A nanobody against a Streptococcus sanguinis RelE/ParE family toxin

The target is a type II toxin-antitoxin system RelE/ParE family toxin from Streptococcus sanguinis.

Target sequence: MKKFNFIFDYYDKDEFLDFLDSLDGTPAGKLVRKMEFVEEYGIQESLALQWIKKIDDEMYEVRESANGLFLRVLFVKKKGDPTKYIVLWQFIKKSNKIPLKELNKARRRKKRL

Starting nanobody, numbered sequentially along the chain: EVQLVESGGGLVQPGGSLRLSCAASGRTDNVETMGWYRQAPGKGRELVAGINAADGSTGYADSVKGRFTISRDNAKNTLYLQMNSLRPEDTAVYYCAFIEFPLVGGRVVLREYWGQGTLVTVSS

Folding the sequences together gives this model.
């Protein structure tokens, strides 16, 4: 059994699964596996490998590029539980910057935690 | 199917500099991430720096930020680690690694390729 540094929880898991269903199998599979390796390797190693990037204080993005799609998953540390991080939002990035709409959605959800 | 050979290690005084090289051969076109790891005597292997093969973005362990720089020369298929302001705690065997995510039996798996390592000793 592989050792995990943390586990992803989900603000809205059904929404995340719907996002995966909207993708072709290969991009969806790559994203899920990247997230599992991020859980296994932890935040610091994942940052150094550029599997994730820090967005602001304690908010990160998972970065996956498959079949010309730039997939992003925004997540934060769970307050009071260092073994958990919470997925707040997911989207396909269509420009070099994360649109404010996507960031603001994740920020609103962060406040409701 | 990827072979990696590190070079450039040696003995250096504190505050000195070294440049490590990692020559890659074989099929590297599916490699997603390349990185440098190190292992000090009696300790586990730790990630030092990484670079994304597609967009060239880089990341570093906190202990080396501002002192080490990872880079790649695609034409030579070579990964570099420039190490400046070296400290005794940087003493370790340094390994390069190439990481890919192939489909094996319909599953995405992680495959790592490693070199044999090059020794860096930082002491007076």
């Amino acid at each position: 059994m592989k050792k995990f540094n943390f586990i992803f929880d989900y603000y809205d898991k059904d929404e995340f699964l719907d996002f995966l269903d909207s993708l072709d199998g290969t991009p969806a599979g790559k994203l899920v596996r990247k997230m599992e390796f991020v859980e296994e390797y932890g935040i610091q190693e994942s940052l150094a490998l550029q599997w994730i990037k820090k967005i602001d204080d304690e908010m990160y993005e998972v970065r996956e590029s498959a079949n010309g799609l730039f997939l992003r998953v925004l997540f934060v540390k769970k307050k009071g539980d260092p073994t958990k991080y919470i997925v707040l939002w997911q989207f396909i990035k269509k420009s070099n910057k994360i649109p404010l709409k996507e960031l603001n959605k994740a920020r609103r959800r962060k406040k409701r935690l | 199917e990827v072979q990696l050979v590190e070079s450039g290690g040696g003995l250096v005084q504190p505050g000195g500099s070294l440049r490590l090289s990692c020559a890659a051969s074989g099929r590297t076109d599916n490699v997603e991430t390349m990185g440098w790891y190190r292992q000090a005597p009696g300790k586990g292997r730790e990630l030092v720096a990484g670079i994304n093969a597609a967009d060239g973005s880089t990341g570093y362990a906190d202990s080396v930020k501002g002192r080490f720089t990872i880079s790649r020369d695609n034409a030579k298929n070579t990964l570099y680690l420039q190490m400046n302001s070296l400290r005794p705690e940087d003493t370790a065997v340094y390994y390069c690694a190439f990481i890919e995510f192939p489909l094996v039996g319909g599953r995405v798996v992680l495959r790592e390729y490693w070199g044999q390592g090059t020794l860096v000793t930082v002491s007076s």

Every structure and every change in binding described here is a prediction, and none has been measured.

We begin with p.Gly59Leu, which is predicted to bind worse than the starting design. Gly59, in the binder's CDR2, only grazes target Leu47, Ala48 and Gln50. With leucine there the whole pose shifts. Some new contacts form, but binder Thr33 loses its hold on target Leu49 and Trp51, which suggests that making room for the side chain is costly. The starting design stays as the current lead.

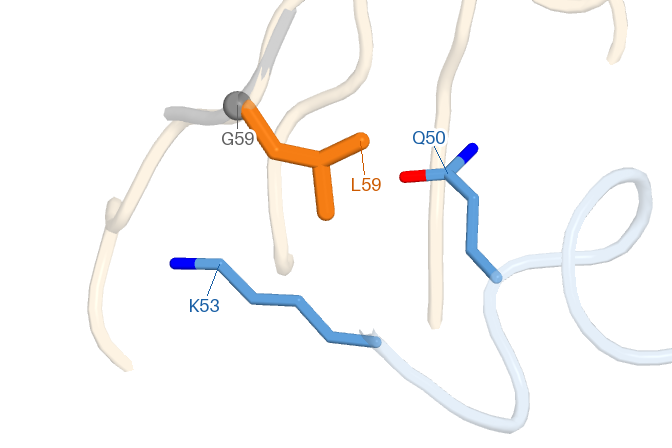
The p.Gly59Leu site near target Gln50 and Lys53, with the old binder laid onto the new pose, the old side chain in gray, the new one in orange and target residues in blue. In every panel, a dashed line is a polar contact in that particular model; a bond that most other predictions lack is treated as absent in the text.

The next mutant, p.Val108Gln, underperforms in silico. Val108, in CDR3, rests against target Lys30 and Arg33 and makes a backbone hydrogen bond to Arg33. Glutamine keeps the bond but loses the packing. Lysine and arginine have long hydrocarbon stems beneath their charged tips, and these probably suit a nonpolar neighbor better than an amide.

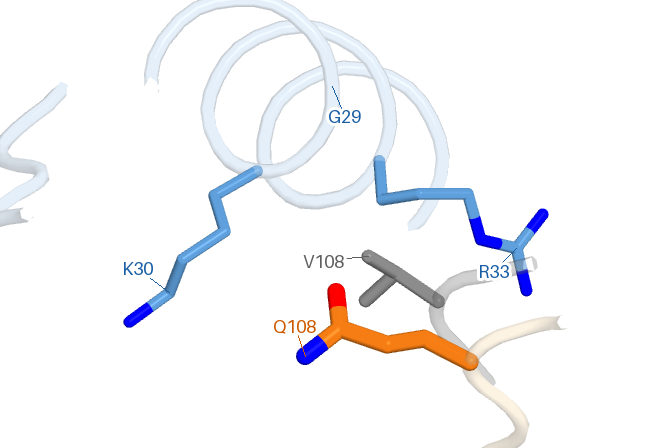
The p.Val108Gln site with target Gly29, Lys30 and Arg33.

With p.Ala54Glu, the nanobody is predicted to bind better. Ala54, in CDR2, has no lasting contact with the target. The longer glutamate reaches target Ser65 and Phe70, hydrogen-bonds to the serine and forms a salt bridge with Arg72. An idle position now offers an acid to a basic part of the surface, a likely source of the gain. This mutant becomes the current lead.

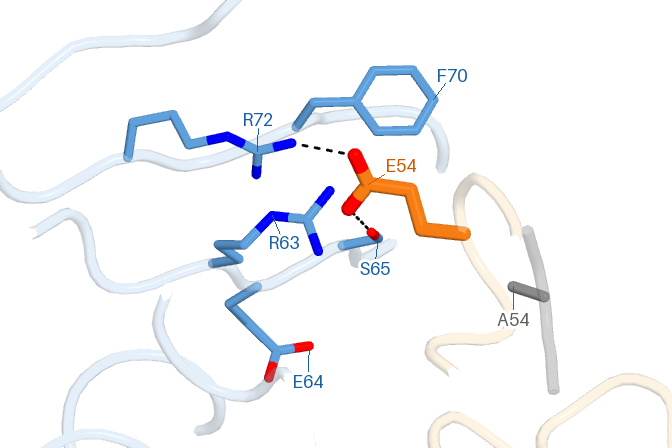
The p.Ala54Glu site with target Arg63, Glu64, Ser65, Phe70 and Arg72.

The replacement p.Thr33Ile is predicted to weaken binding greatly. Thr33, in CDR1, lies against target Leu49 and hydrogen-bonds to Trp51. With isoleucine, the model cannot place the nanobody reliably, so we have no new contacts to inspect. Isoleucine is bulkier and has no hydroxyl, and either feature could be the trouble.

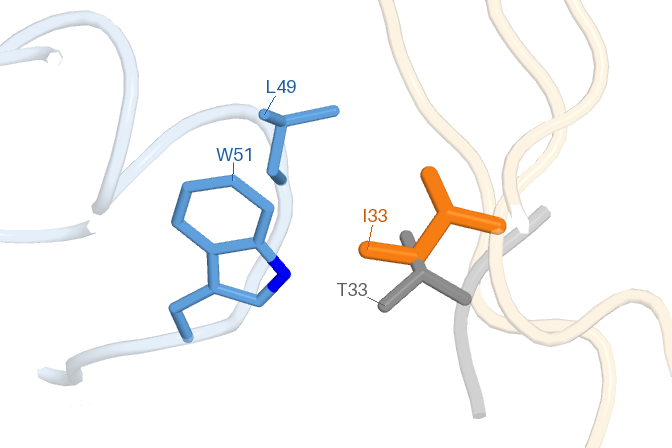
The p.Thr33Ile site with target Leu49 and Trp51.

The pair p.Thr33Ile/p.Asn52Arg is also far less likely to bind than the current lead, by the model. Besides the change at 33, it replaces a CDR2 asparagine that hydrogen-bonds to the backbone of target Gln50. Again no dependable complex emerges. Isoleucine does this on its own, so we learn little about the arginine.

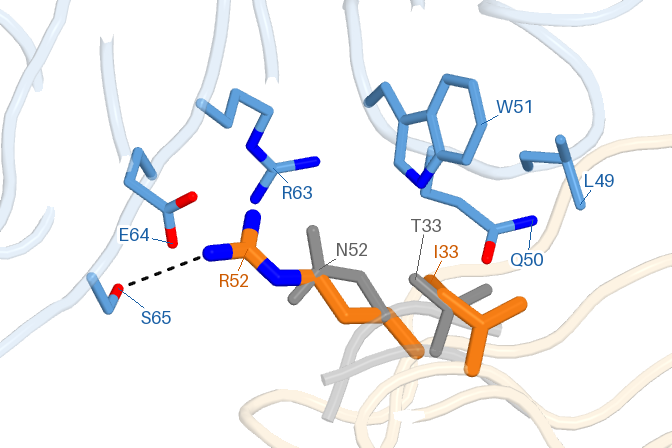
The p.Thr33Ile/p.Asn52Arg sites with target Leu49, Gln50, Trp51, Arg63, Glu64 and Ser65.

Next comes p.Gly50Leu/p.Asp55Ser, predicted to bind much worse. In the current lead's CDR2, Gly50 makes a backbone-to-backbone hydrogen bond with target Ala48, and Asp55 forms a salt bridge with target Arg63. The mutant's position on the target is uncertain. Leucine may crowd the close approach of the backbones, and serine gives up the charge, but we cannot separate the two effects.

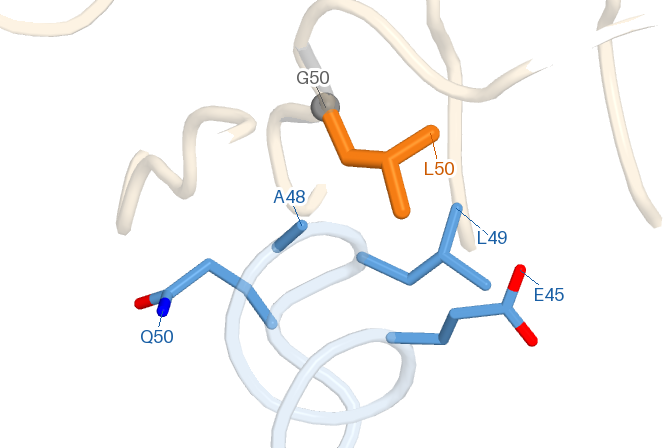
The p.Gly50Leu site near target Glu45, Ala48, Leu49 and Gln50, with the mutant laid onto the earlier design's pose.

In CDR3, p.Arg107Pro underperforms badly in silico. Arg107 has no steady partner on the target in the current lead, yet with proline the model finds no convincing arrangement. Lost contacts do not explain this. Proline restricts the backbone and may distort the loop beside binder Val108.

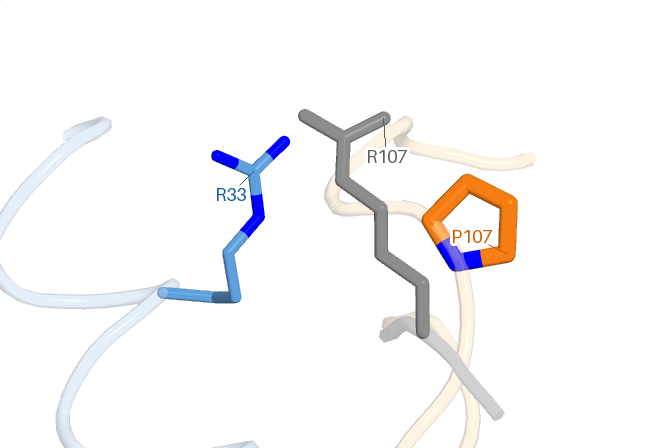
The p.Arg107Pro site near target Arg33, with the mutant laid onto the earlier design's pose.

For p.Thr58Ser/p.Leu110Gln, predicted binding is about the same. Position 58 in CDR2 only brushes target Gln50, with either side chain. At 110 in CDR3, glutamine lies against target Phe37 as leucine does, and elsewhere binder Asn52 gains packing with Gln50. The contacts largely survive, which fits the even result, and the current lead is unchanged.

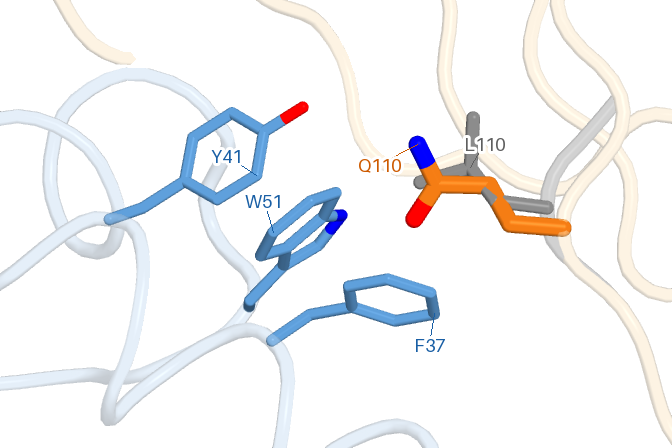
The p.Leu110Gln site with target Phe37, Tyr41 and Trp51.

The mutant p.Gly50Leu/p.Ser57Tyr is far less likely to bind, by the model. Ser57, in CDR2, hydrogen-bonds to target Gln50 and Arg63, and a tyrosine ring would carry the hydroxyl much farther out. No trustworthy pose is found. Both mutants with leucine at binder position 50 end this way, which casts suspicion on it, although it is never tested alone.

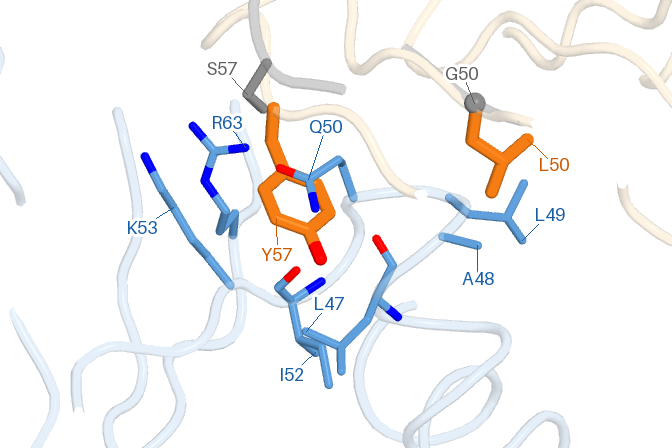
The p.Gly50Leu/p.Ser57Tyr sites near target Ala48, Leu49, Gln50 and Arg63, with the mutant laid onto the earlier design's pose.

Back in CDR1, p.Glu32Asp is predicted to strengthen binding. Glu32 forms salt bridges with target Lys30 and Lys34, while sitting near the like charge of target Glu64. Aspartate keeps the Lys34 bridge, gives up Lys30 and remains near Glu64. The shorter acid may fit more comfortably, but the contacts do not account for the gain. We carry Asp32 forward with Glu54 in the current lead.

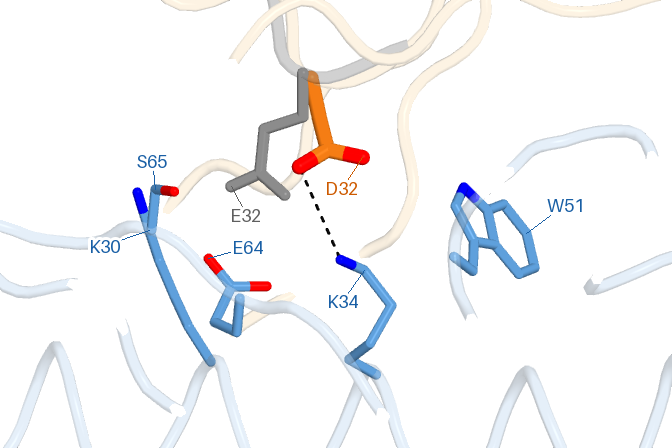
The p.Glu32Asp site with target Lys30, Lys34, Trp51, Glu64 and Ser65.

On its own, p.Asn52Arg leaves predicted binding essentially unchanged. The arginine keeps the asparagine's packing with target Gln50 and extends it to Arg63, but loses the hydrogen bond to the Gln50 backbone. It also brings positive charge close to target Arg63 and Arg72, and binder Glu54 loses its bridge to Arg72. Gains and losses seem to cancel, and the replacement is not kept.

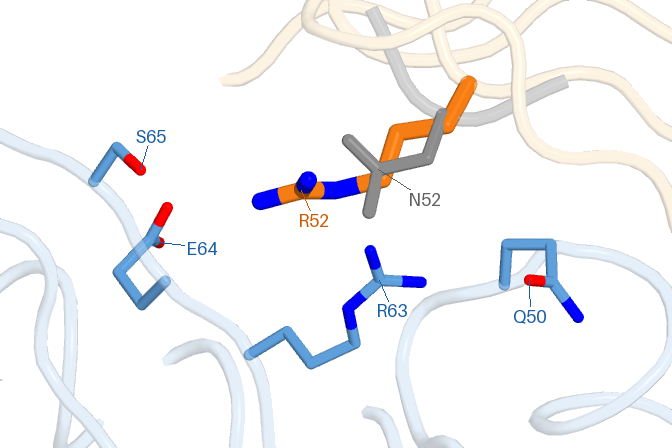
The p.Asn52Arg site with target Gln50, Arg63, Glu64 and Ser65.

With p.Val108Phe, the mutant performs on a par with the current lead in silico. The ring keeps valine's contacts with target Gly29, Lys30 and Arg33, backbone hydrogen bond included, and reaches Thr26 as well. Taken with the glutamine result, this suggests that nonpolar packing matters here while extra size adds little. Valine stays.

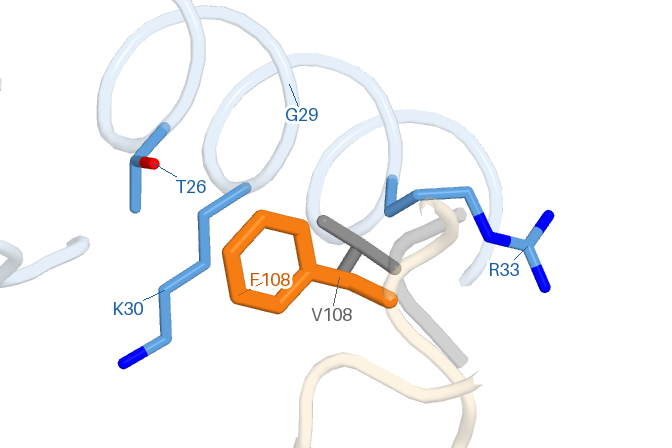
The p.Val108Phe site with target Thr26, Gly29, Lys30 and Arg33.

The replacement p.Phe101Tyr is predicted to bind far worse. Phe101, in CDR3, nestles among target Lys34, Phe37 and Trp51. Tyrosine keeps Lys34 and Phe37 and adds a backbone hydrogen bond to Lys30, but loses Trp51. Binder Ile99 also parts from Trp51, and Val108 loses its bond to target Arg33. The added hydroxyl apparently fits poorly in this largely nonpolar site and unsettles the loop.

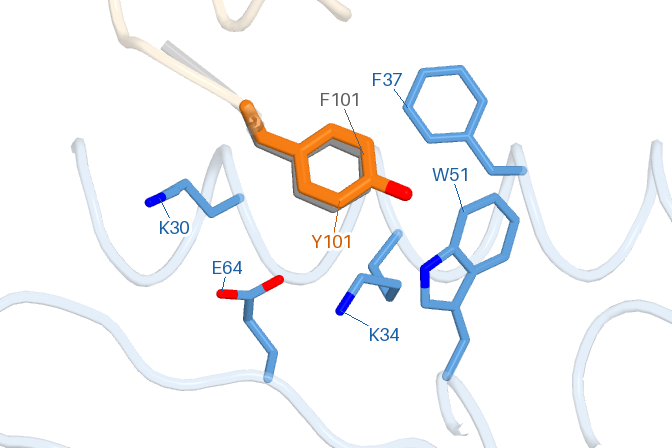
The p.Phe101Tyr site with target Lys30, Lys34, Phe37, Trp51 and Glu64.

Together, p.Gly59Ile/p.Val108Leu are predicted to weaken binding sharply, and the model settles on no clear pose. The replacements add bulk where the binder skims target Leu47, Ala48 and Gln50, and where it meets Lys30 and Arg33. Since 108 tolerates phenylalanine and 59 fares poorly with leucine, the isoleucine is the likelier cause, though it is not isolated.

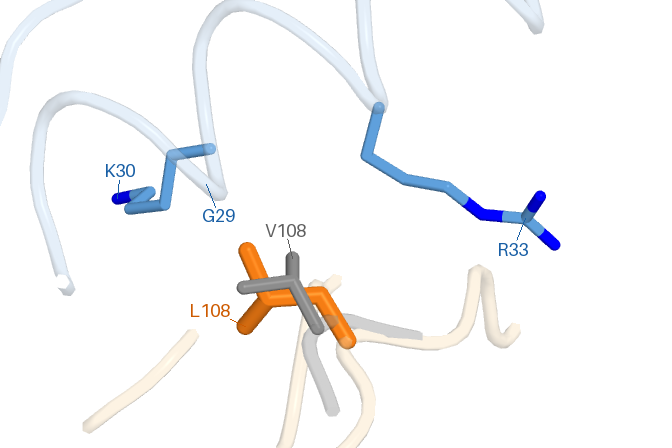
The p.Val108Leu site with target Gly29, Lys30 and Arg33.

The mutant p.Phe101Ser is less likely to bind, by the model. Serine gives up the ring's packing with target Lys34, Phe37 and Trp51 and makes only a glancing contact with Lys30. Binder Asp32 loses its bridge to Lys34, although Glu112 gains a hydrogen bond to target Tyr41. The drop is smaller than with tyrosine, so an underfilled site may cost less than an ill-fitting ring.

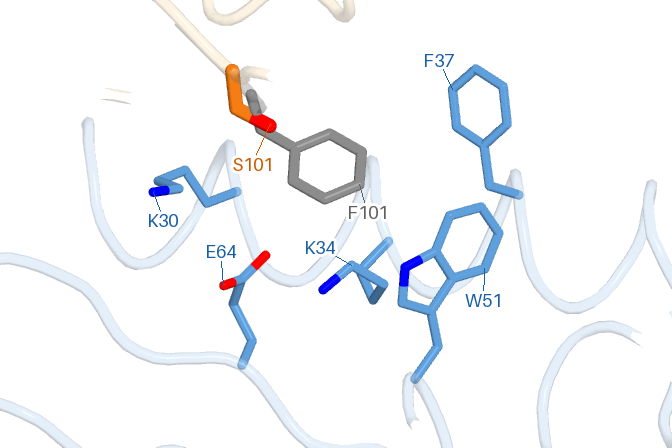
The p.Phe101Ser site with target Lys30, Lys34, Phe37, Trp51 and Glu64.

Now consider p.Asp55Leu/p.Arg107Lys, which underperforms in silico. Leucine trades the salt bridge to target Arg63 for faint contact, and binder Glu54 and Asn52 lose their bonds to target Arg72 and the Gln50 backbone. In this lead Arg107 sits near the like charge of target Arg33, whereas lysine has no regular partner. The weakened polar network in CDR2 is a plausible explanation, but both replacements may contribute.

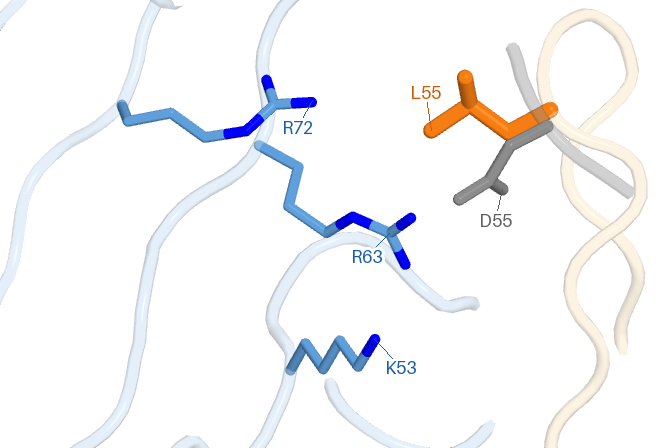
The p.Asp55Leu site with target Lys53, Arg63 and Arg72.

The pair p.Ile99Val/p.Arg107Asn is predicted to bind much worse. Ile99, in CDR3, leans on target Trp51, and the shorter valine no longer holds that contact. Asparagine removes the positive charge near target Arg33 and makes no steady contact itself. Losing the tryptophan may matter, as with Tyr101, but we cannot assign the drop to either replacement.

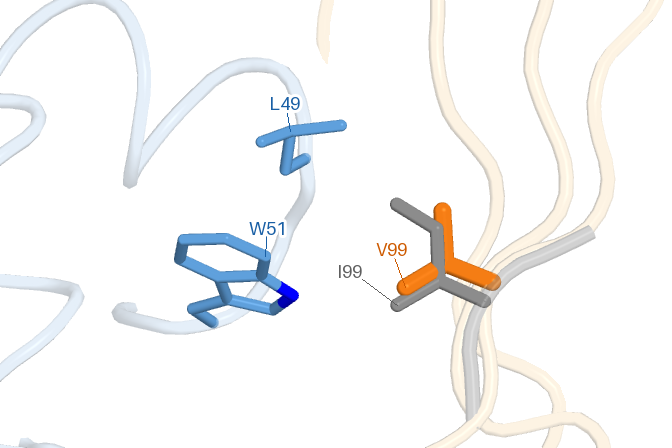
The p.Ile99Val site with target Leu49 and Trp51.

The mutant p.Thr33Ser/p.Asn52Arg outperforms the current lead in silico. Serine keeps threonine's packing with target Leu49 and its hydrogen bond to Trp51. Arg52 again trades a backbone hydrogen bond for packing with target Arg63, and Glu54 again loses its bridge to Arg72. Elsewhere, binder Tyr37 gains a hydrogen bond to target Glu45, Gly59 bonds to the backbone of Ala48, and Ile99 meets Leu49.

Arg52 alone makes no predicted difference on this background, so the serine appears to tip the balance, by itself or in concert with the arginine. Dropping a methyl group while keeping the hydroxyl may let the surfaces settle closer, which also fits the poor showing of isoleucine. Both replacements are kept.

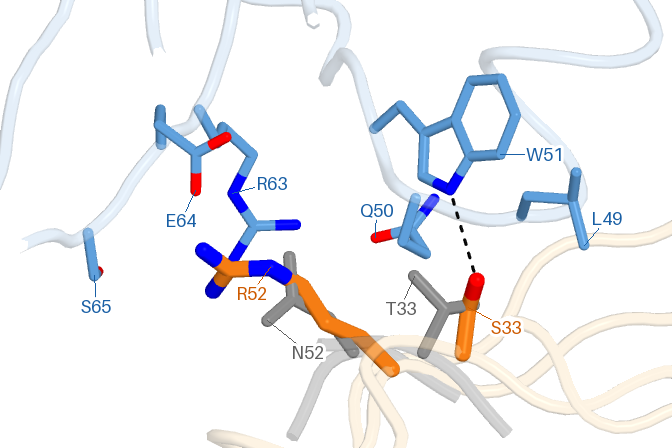
The p.Thr33Ser/p.Asn52Arg sites with target Leu49, Gln50, Trp51, Arg63, Glu64 and Ser65.

That gives us the best design overall, p.Glu32Asp/p.Thr33Ser/p.Asn52Arg/p.Ala54Glu. It is predicted to bind far better than the starting nanobody, and its interface is modelled with confidence.

Final sequence: EVQLVESGGGLVQPGGSLRLSCAASGRTDNVDSMGWYRQAPGKGRELVAGIRAEDGSTGYADSVKGRFTISRDNAKNTLYLQMNSLRPEDTAVYYCAFIEFPLVGGRVVLREYWGQGTLVTVSS

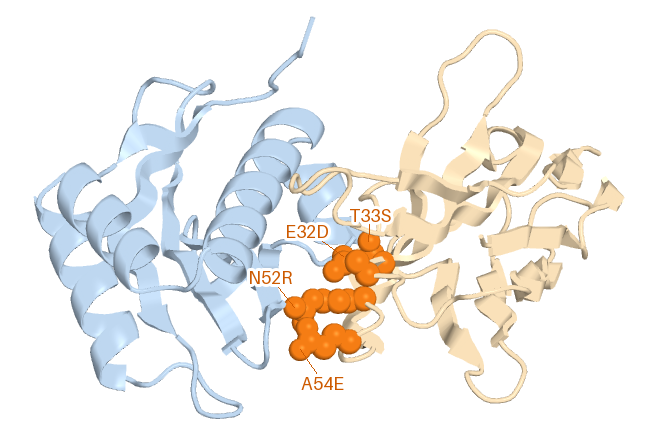
The whole final complex, with the target in pale blue, the binder in pale orange and the side chains that differ from the start as orange spheres.

So what does this target want from a binder? The predictions favor close packing around target Phe37, Leu49 and Trp51, supplied by phenylalanine at binder position 101, isoleucine at 99 and a small hydroxyl side chain at 33. A nonpolar residue at 108 suits the stems of target Lys30 and Arg33. Glycines at 50 and 59 let the binder's backbone meet target Ala48, while framework Tyr37 and Leu47 engage target Glu45.

Around that core, the predictions favor acids: aspartate at 32 for target Lys34, aspartate at 55 for Arg63, and glutamate at 54, which keeps its hydrogen bond to Ser65 even when the Arg72 bridge is gone. Binder Ser57 adds hydrogen bonds to target Gln50 and Arg63. Arginine at 52 is supported only alongside Ser33, and positions 58 and 110 appear to allow some variation.

The predictions argue against bulk at 33 and 59, tyrosine or serine at 101, proline at 107 and glutamine at 108. With less certainty, because the evidence comes from paired replacements, they also disfavor enlarging 50, shortening 99 and removing the charge at 55.